# Fitting a minibinder to a sigma-70 region 2 domain

The surface this binder covers is largely helical, with aromatic side chains and small glycines lying among many arginines. It belongs to an RNA polymerase sigma-70 region 2 domain-containing protein from *Sorangium cellulosum*.

Target sequence: MERILAERRWIAARVTSGGVPRRDREDVVQAVIVAAWMAVEADRYRPDPSVAPRRALLGWLFGIVWRKVGHHVNRAWVRREIPMADPWSALPS

Starting minibinder, 91 residues: MSKEEELEKLFKELAKEFKKKVEKKRKKLKAIDDDDDFFDEMFDIAISFQKKQRKRALKFAKKLGGDAEDVFDKINDKMADVFTEMFKELS

Co-folded model of the target and the binder:
């Protein structure tokens, strides 16, 4: 938990490198931290004890970052390349 | 062939291609002791592959129809599992 928060700068660097726009970065970083926290609370973090503790943590966080960044960036990219049938569906109306 | 069978075929092709990219760098990756440097290298491979993943998923959606965002999400989630597998093998 505290170890997840200690890696916030690492997470932010990966979110930036993954192509998340500046205006969305804080939200995506927060989504990663929340997902990791919830997984730890649900006893889903099971690091390999033969791997150094930080390396094991970063490998696990990498998977979460991949999911969140990919979900965010891919959806935005697809919407530019494959327009929605109703272009207003993404906006409050 | 059903759309679900085509999607599974696409996933298997992408997974095979990613595993090949990582395998070419296996010795380099296993020799990296610094955690930041190790994950910089892994992330470079993953990011370059994610662009290929996007192009392939877009082509899939245009050819077979359907929700392109759903195709991307499914492939992306499955590829996260492939990364976890490869990380365990490198550690």
């Amino acid at each position: 938990m505290e170890r997840i928060l200690a890696e916030r700068r690492w997470i932010a660097a990966r979110v930036t490198s993954g192509g998340v726009p500046r205006r969305d970065r804080e939200d995506v970083v927060q989504a990663v931290i929340v997902a990791a926290w919830m997984a730890v609370e649900a006893d889903r973090y099971r690091p390999d004890p033969s791997v150094a503790p930080r390396r094991a943590l970063l490998g696990w966080l990498f998977g979460i970052v991949w999911r969140k960044v990919g979900h965010h960036v891919n959806r935005a990219w697809v919407r530019r390349e494959i327009p929605m049938a109703d272009p207003w569906s993404a906006l409050p109306s | 062939m059903s759309k679900e069978e085509e999607l599974e075929k696409l996933f298997k092709e992408l997974a095979k291609e990613f595993k090949k990219k990582v395998e070419k760098k296996r010795k380099k990756l296993k020799a990296i002791d610094d955690d930041d440097d190790f994950f910089d290298e892994m992330f470079d491979i993953a990011i370059s592959f994610q662009k290929k993943q996007r192009k392939r998923a877009l082509k899939f959606a245009k050819k077979l129809g359907g929700d392109a965002e759903d195709v991307f999400d499914k492939i992306n989630d499955k590829m996260a599992d492939v990364f976890t597998e490869m990380f365990k093998e490198l550690s």

The binder lays its second and third helices across the target's Trp10 to Gly18 stretch and its Arg54 to Val78 stretch. All structures here are models, so every effect on binding is a prediction rather than a measurement. Each variant carries one or two swaps in the binder and is compared with the template, the best design so far.

## 1. E69R and D77E

Should E69R with D77E be considered a gain-of-binding variant? No, the predicted effect is neutral, and the template stays.

Glu69, in the binder's third helix, forms salt bridges with the target's Arg75 and Arg79. Arginine gives these up, resting against target Asn74 and Val78 and making a backbone hydrogen bond with Asn74. Binder Glu77 meets target Arg67 more fully than aspartate did. Either the lost bridges matter little or the new contacts offset them.

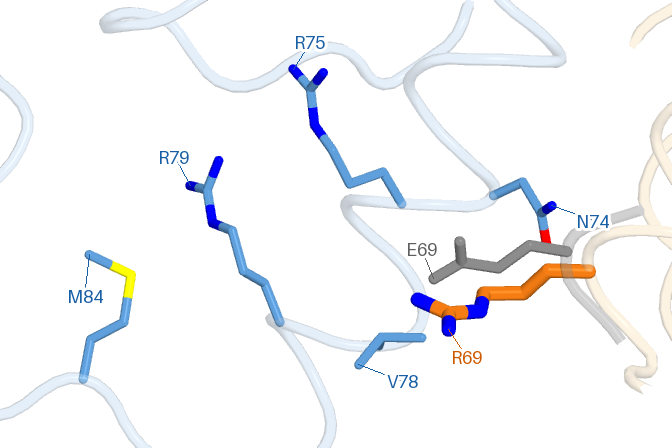
E69R beside target Asn74, Arg75, Val78 and Arg79, with the old side chain gray, the new one orange and the target's residues blue. Here and below, any dashes link polar atoms that lie close in one sampled model; the text goes by what most predictions agree on, which may be fewer bonds.

## 2. E69L

What does E69L do to the interaction with the target? It tightens the modeled interaction, and this variant becomes the template.

Leucine also forgoes the salt bridges, lying against the target's Asn74, Arg75 and Val78. An uncharged side chain may sit more comfortably by the valine and the arginine's hydrocarbon stem, since there is no charge to pull out of water.

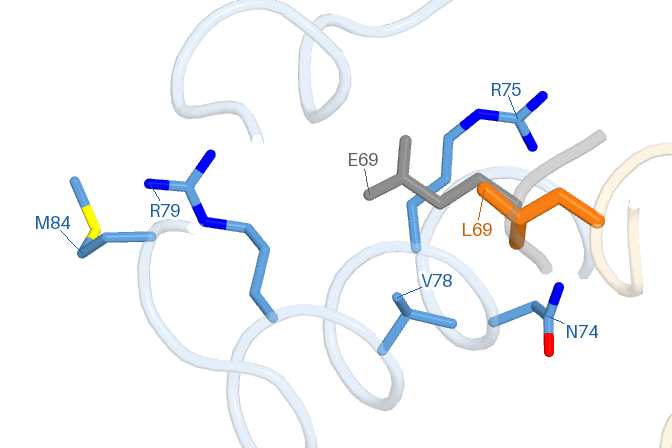
E69L with target Asn74, Arg75, Val78 and Arg79.

## 3. F72R and F87M

What is the expected binding outcome of F72R with F87M? Probably much diminished binding, so neither swap is kept.

Both sit in the binder's third helix. Phe72 touches target Gly70 and Asn74, whereas arginine touches Asn74 and Trp77. Phe87 covers target Gly59 and Phe62, and methionine retains only Phe62. Adding positive charge near an arginine-rich surface could be costly, as could uncovering the glycine, and the pair leaves this unresolved.

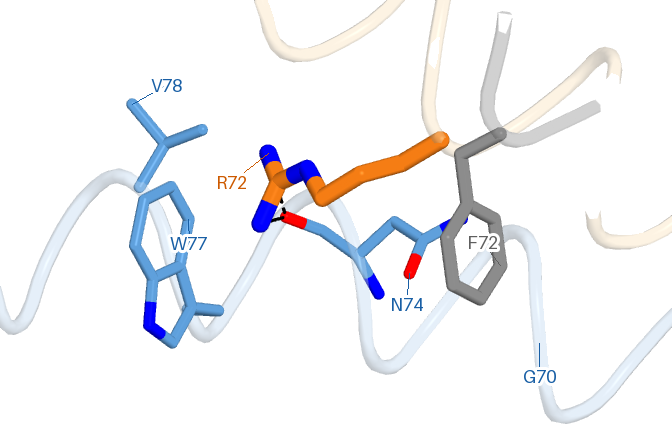
F72R with target Gly70, Asn74, Trp77 and Val78.

## 4. F39M and A80L

Does F39M with A80L count as a gain-of-binding variant? No, it is predicted to lose a great deal of binding and is dropped.

Phe39, in the binder's second helix, nestles among the target's Trp10, Arg55, Leu58 and Gly59. Methionine reaches only Arg55 and Leu58. On the third helix, Leu80 meets target Gly63 and Trp66, where alanine met Arg67. A flexible chain may fill the Trp10 pocket poorly, though the bulkier residue at 80 could share the blame.

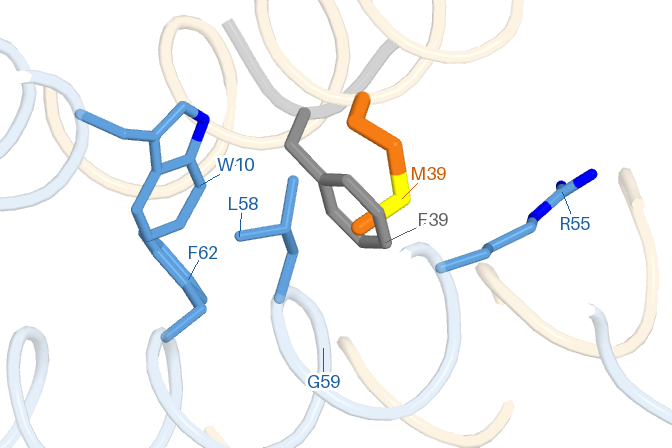
F39M with target Trp10, Arg55, Leu58, Gly59 and Phe62.

## 5. F72L

How does F72L affect the interaction with the target? The modeled interaction holds, and the template is unchanged.

Leucine at binder position 72 stays against the target's Asn74 and trades Gly70 for Trp77. One nonpolar contact seems to stand in for another, suggesting that this position does not need a ring.

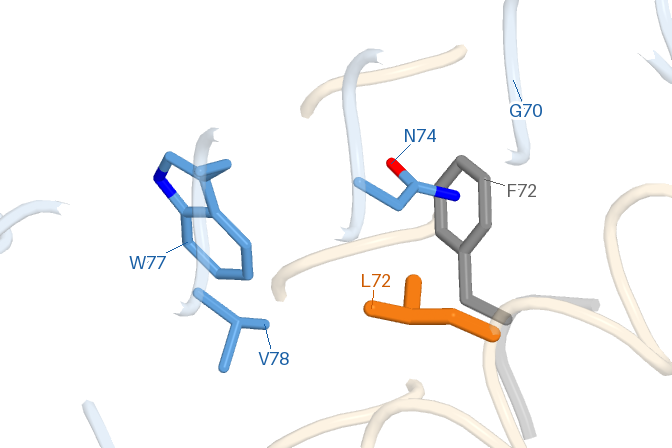
F72L with target Gly70, Asn74, Trp77 and Val78.

## 6. F39L and L90W

What binding outcome is expected from F39L with L90W? Probably far weaker binding, and the pair is discarded.

Binder Leu39 holds on to target Arg55 but loses Trp10, Leu58 and Gly59. Near the binder's C terminus, Trp90 only grazes that arginine, as leucine did. The whole binder also shifts on the target. An underfilled pocket at 39 is a plausible cause, but an effect of the tryptophan cannot be excluded.

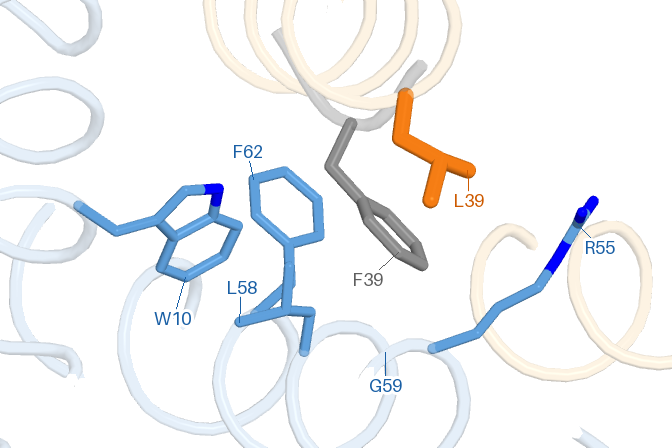
F39L with target Trp10, Arg55, Leu58, Gly59 and Phe62.

## 7. D35Y and F43V

Should D35Y with F43V be considered a gain-of-binding variant? No, it loses predicted binding heavily, and the template stands.

Both lie in the binder's second helix. Tyr35 still leans on target Arg55 but cannot form aspartate's salt bridge. Phe43 spans the target's Arg14, Ser17, Phe62 and Val65, while valine reaches only Arg14 and Phe62. Valine may be too short to link the two target helices as fully, although the swaps' effects are not separated.

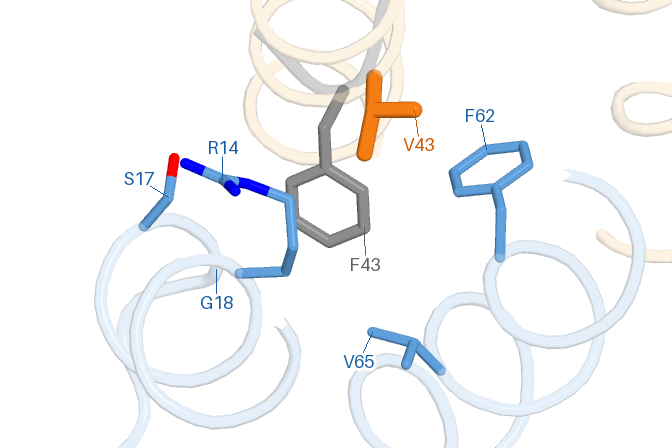
F43V with target Arg14, Ser17, Gly18, Phe62 and Val65.

## 8. F39Q

What does F39Q do to the interaction? It is predicted to loosen it greatly and is not kept.

Glutamine loses the target's Trp10 and merely brushes Arg55, Leu58 and Gly59. Binder Met42 also comes away from target Phe62. With no second swap involved, the loss traces to binder position 39, where a polar amide seems a poor substitute for a broad nonpolar ring.

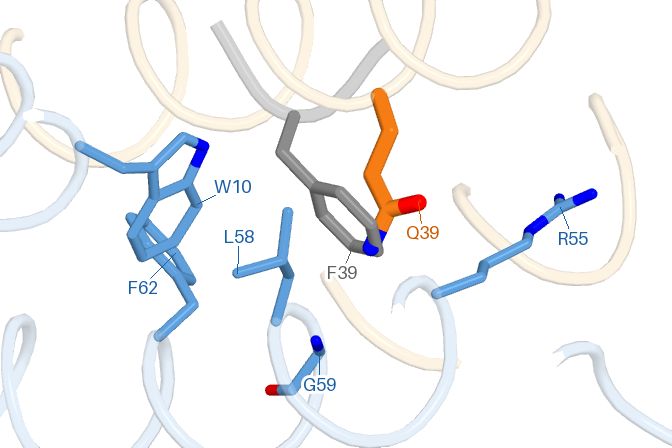
F39Q with target Trp10, Arg55, Leu58, Gly59 and Phe62.

## 9. F39Y and R54F

What is the expected binding outcome of F39Y with R54F? Probably diminished binding, so the template remains.

Binder Tyr39 keeps phenylalanine's partners and adds a hydrogen bond to the backbone of target Arg55. Farther along the same helix, the binder's Arg54 touches target Asn74 and Trp77, and phenylalanine there exchanges Trp77 for Val78. Burying a hydroxyl may cost more than its bond repays, or the lost contact between arginine and tryptophan may be responsible.

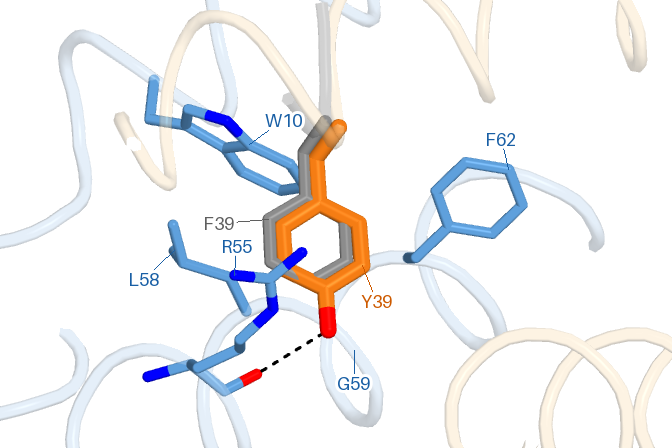
F39Y with target Trp10, Arg55, Leu58, Gly59 and Phe62.

## 10. F43W and F72L

Is F43W with F72L a gain-of-binding variant? Yes, it gains predicted binding, and both swaps enter the template.

Binder Trp43 retains the target's Arg14, Phe62 and Val65, extends to Trp66 and forms a hydrogen bond with Ser17. Binder Leu72 again trades target Gly70 for Trp77. Because F72L alone was neutral on the same template, the gain probably comes from tryptophan, which offers both a wider ring and a hydrogen-bonding NH group.

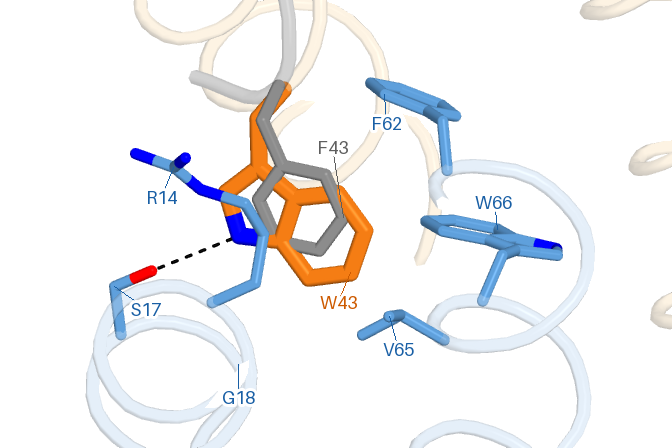
F43W with target Arg14, Ser17, Gly18, Phe62, Val65 and Trp66.

## 11. L69T

What does L69T do to the interaction with the target? Nothing notable in the model, and leucine stays.

In the current template, binder Leu69 touches target Asn74 and Arg75, and threonine keeps only Arg75. That a smaller, more polar residue does about as well suggests the earlier benefit came more from replacing glutamate with something uncharged than from leucine's particular shape.

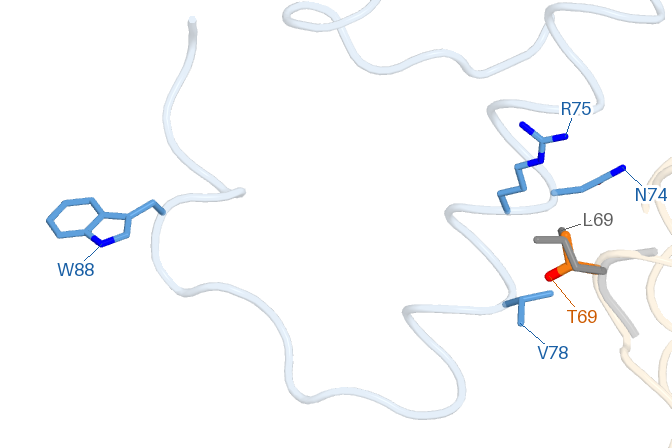
L69T with target Asn74, Arg75, Val78 and Trp88.

## 12. F39Q

What binding outcome is expected from F39Q now that the binder has Trp43? Probably diminished binding, so Phe39 is retained.

Glutamine touches the target's Trp10 and Leu58 but gives up Arg55, Gly59 and Phe62. Binder Asn76 also loses some of its hold on target Trp66. The predicted penalty is milder than before, yet the neighboring tryptophan apparently cannot make up for the missing ring.

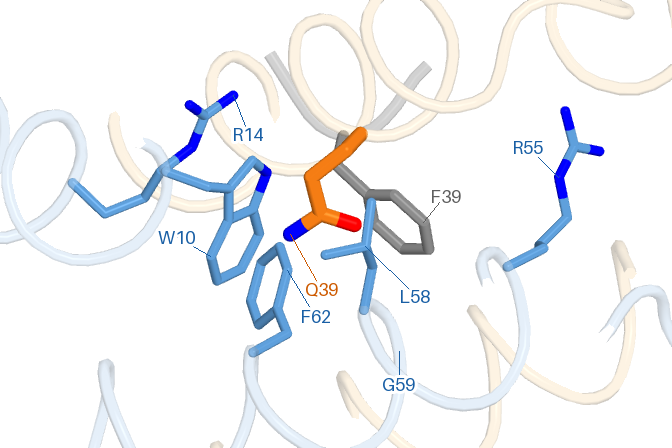
F39Q with target Trp10, Arg14, Arg55, Leu58, Gly59 and Phe62.

## 13. Q50K and T84Q

Should Q50K with T84Q be considered a gain-of-binding variant? Yes, the model shows a gain, and both swaps are carried forward.

Lys50, in the binder's second helix, lies against target Trp66 as glutamine did. In the third helix, Thr84 has no lasting contact, but the longer glutamine forms a hydrogen bond with the backbone of target Gly59. Binder Asp77 also gains a salt bridge to target Arg67. The new bonds may help, as may a positive charge near the tryptophan ring, but neither swap is tested alone.

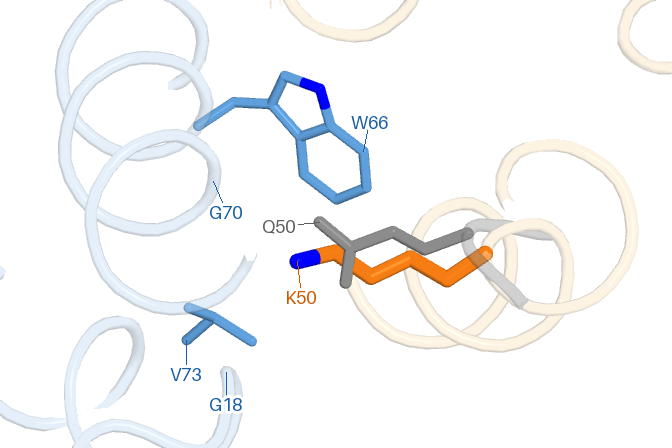
Q50K with target Gly18, Trp66, Gly70 and Val73.

## 14. D73N

How does D73N affect the interaction with the target? The predicted interaction holds, and the template keeps aspartate.

Asp73, in the binder's third helix, touches target His71, forms a hydrogen bond with Asn74 and makes a salt bridge with Arg75. Asparagine has nearly the same shape and loses only the bridge. That charge pairing seems to add little, perhaps because water competes for it.

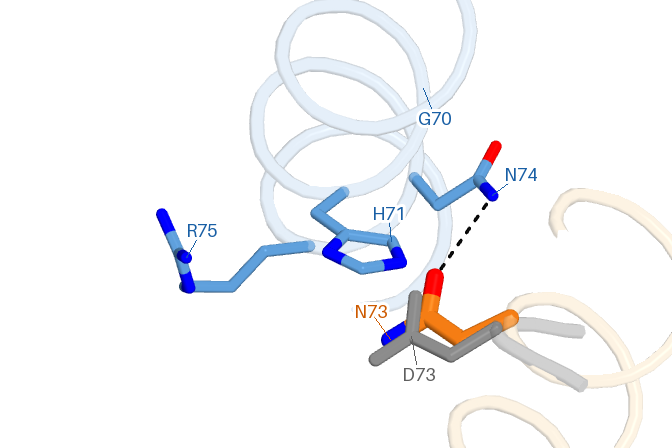
D73N with target Gly70, His71, Asn74 and Arg75.

## 15. L58F and D73N

What is the expected binding outcome of L58F with D73N? Probably unchanged binding, and neither swap is adopted.

The binder's Leu58, late in its second helix, rests on target Trp77 and Ile82, while phenylalanine finds no stable partner. Binder Asn73 again keeps target His71 and Asn74 without the Arg75 bridge. Since D73N alone was neutral, the leucine's contacts at this edge of the interface appear dispensable too.

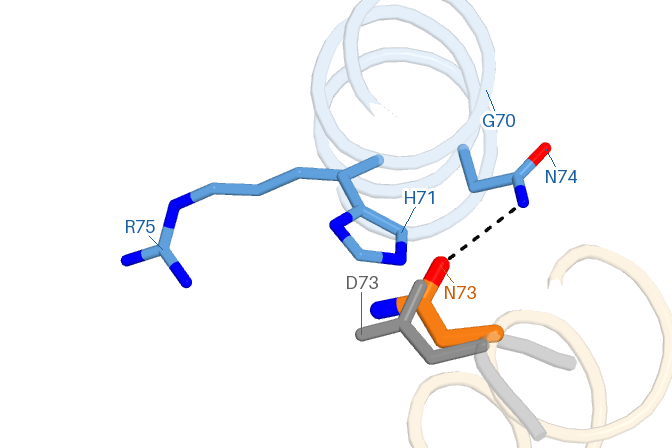
D73N with target Gly70, His71, Asn74 and Arg75.

## 16. F39L and L72Y

Does F39L with L72Y count as a gain-of-binding variant? No, it is predicted to lose binding sharply and is set aside.

Binder Leu39 touches target Trp10, Leu58 and Phe62 but not Arg55 or Gly59. Binder Tyr72 keeps target Asn74 and leaves Trp77 for Gly70 and Trp88. The bond from binder Gln84 to target Gly59 disappears as well. Both variants with F39L fare poorly, which points toward the missing ring, though each has a second swap.

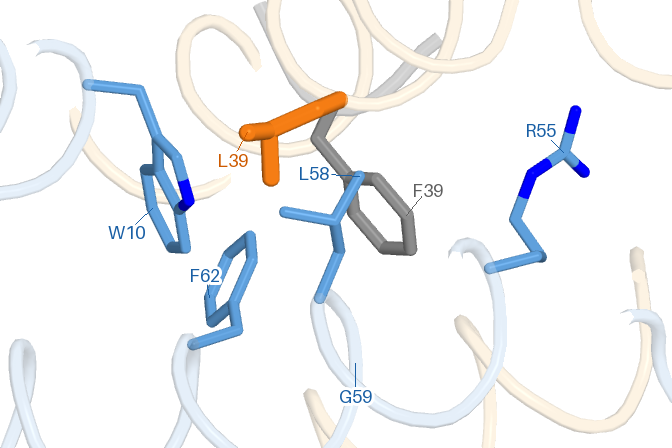
F39L with target Trp10, Arg55, Leu58, Gly59 and Phe62.

## 17. D33K

What does D33K do to the interaction? Nothing notable is predicted, and the template stays as it is.

Asp33, in the loop before the binder's second helix, only skims target Arg55, and lysine makes no persistent contact. Reversing the charge is probably tolerated because this side chain mostly faces water.

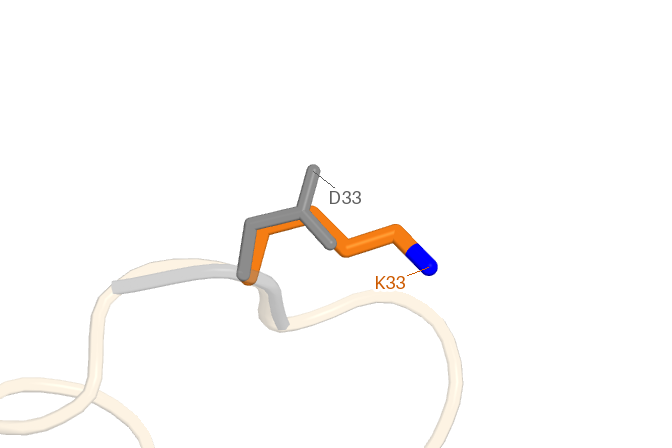
D33K, with no target residue close enough to be drawn.

## 18. F39Y and F83A

What binding outcome is expected from F39Y with F83A? Probably weaker binding, so the pair is not kept.

Binder Tyr39 preserves phenylalanine's contacts and forms hydrogen bonds with the backbone of target Arg55 and Gly59. Phe83, in the binder's third helix, covers target Phe62 and Trp66, but alanine reaches only Trp66. Losing that aromatic cover could explain the decline. However, both variants with Tyr39 lose ground, so its hydroxyl is also suspect.

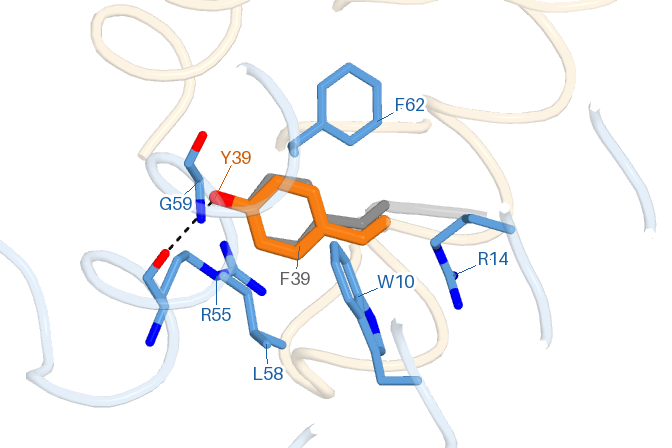
F39Y with target Trp10, Arg14, Arg55, Leu58, Gly59 and Phe62.

## 19. D35N and L58F

Should D35N with L58F be considered a gain-of-binding variant? No, predicted binding is neutral, and the template is unchanged.

Binder Asn35 stays against target Arg55, with a hydrogen bond replacing the salt bridge. Binder Phe58 loses target Ile82 and makes only glancing contact with Trp77. As at binder position 73, an amide seems an adequate replacement for aspartate.

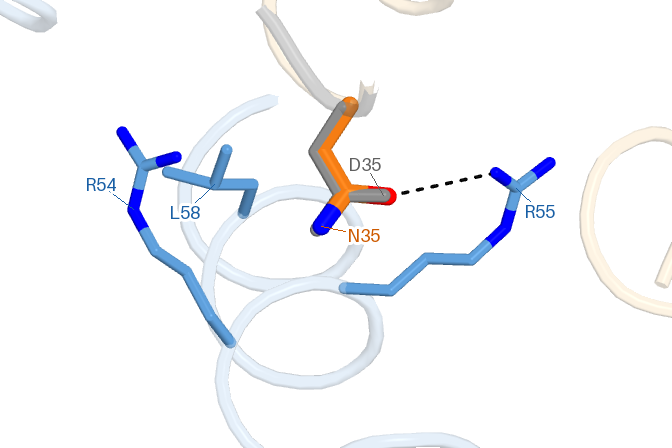
D35N with target Arg54, Arg55 and Leu58.

## The resulting design

The best design is variant 13, which carries F43W, Q50K, E69L, F72L and T84Q. It is predicted to bind far better than the starting minibinder, and its interface is modeled with confidence.

Final sequence: MSKEEELEKLFKELAKEFKKKVEKKRKKLKAIDDDDDFFDEMWDIAISFKKKQRKRALKFAKKLGGDALDVLDKINDKMADVFQEMFKELS

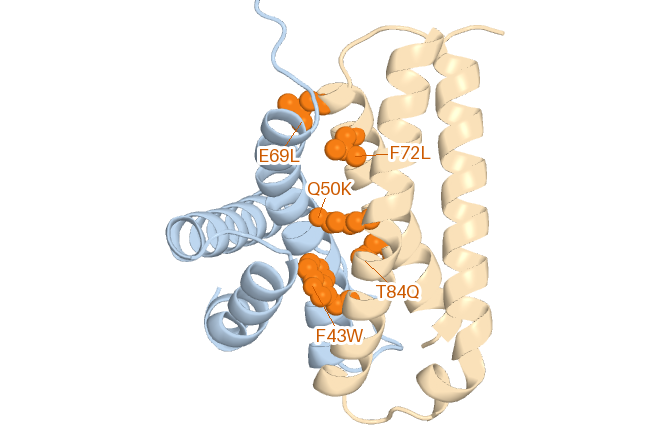
The final complex, with the target pale blue, the binder pale orange and the side chains that differ from the start shown as orange spheres.

## What this target wants from a binder

The predictions favor aromatic side chains over the target's patch around Trp10, Gly59, Phe62 and Trp66. Phenylalanine at binder position 39 is the clearest requirement, since every variant replacing it fares worse, although only glutamine is tested alone. At 43 they favor tryptophan, which links the target's two helices. Binder Phe83 and Phe87 are worth keeping, on the weaker evidence of paired swaps.

Around this core, the predictions favor Lys50 and Gln84 together, an uncharged residue such as leucine or threonine at 69, and leucine or phenylalanine at 72. Binder positions 33 and 58 appear tolerant, and asparagine can replace aspartate at 35 or 73.

The models argue against shrinking the central rings or making them more polar. They also caution against assuming that an arginine-rich target needs an acidic partner at every turn, because several salt bridges here can be given up at no predicted cost.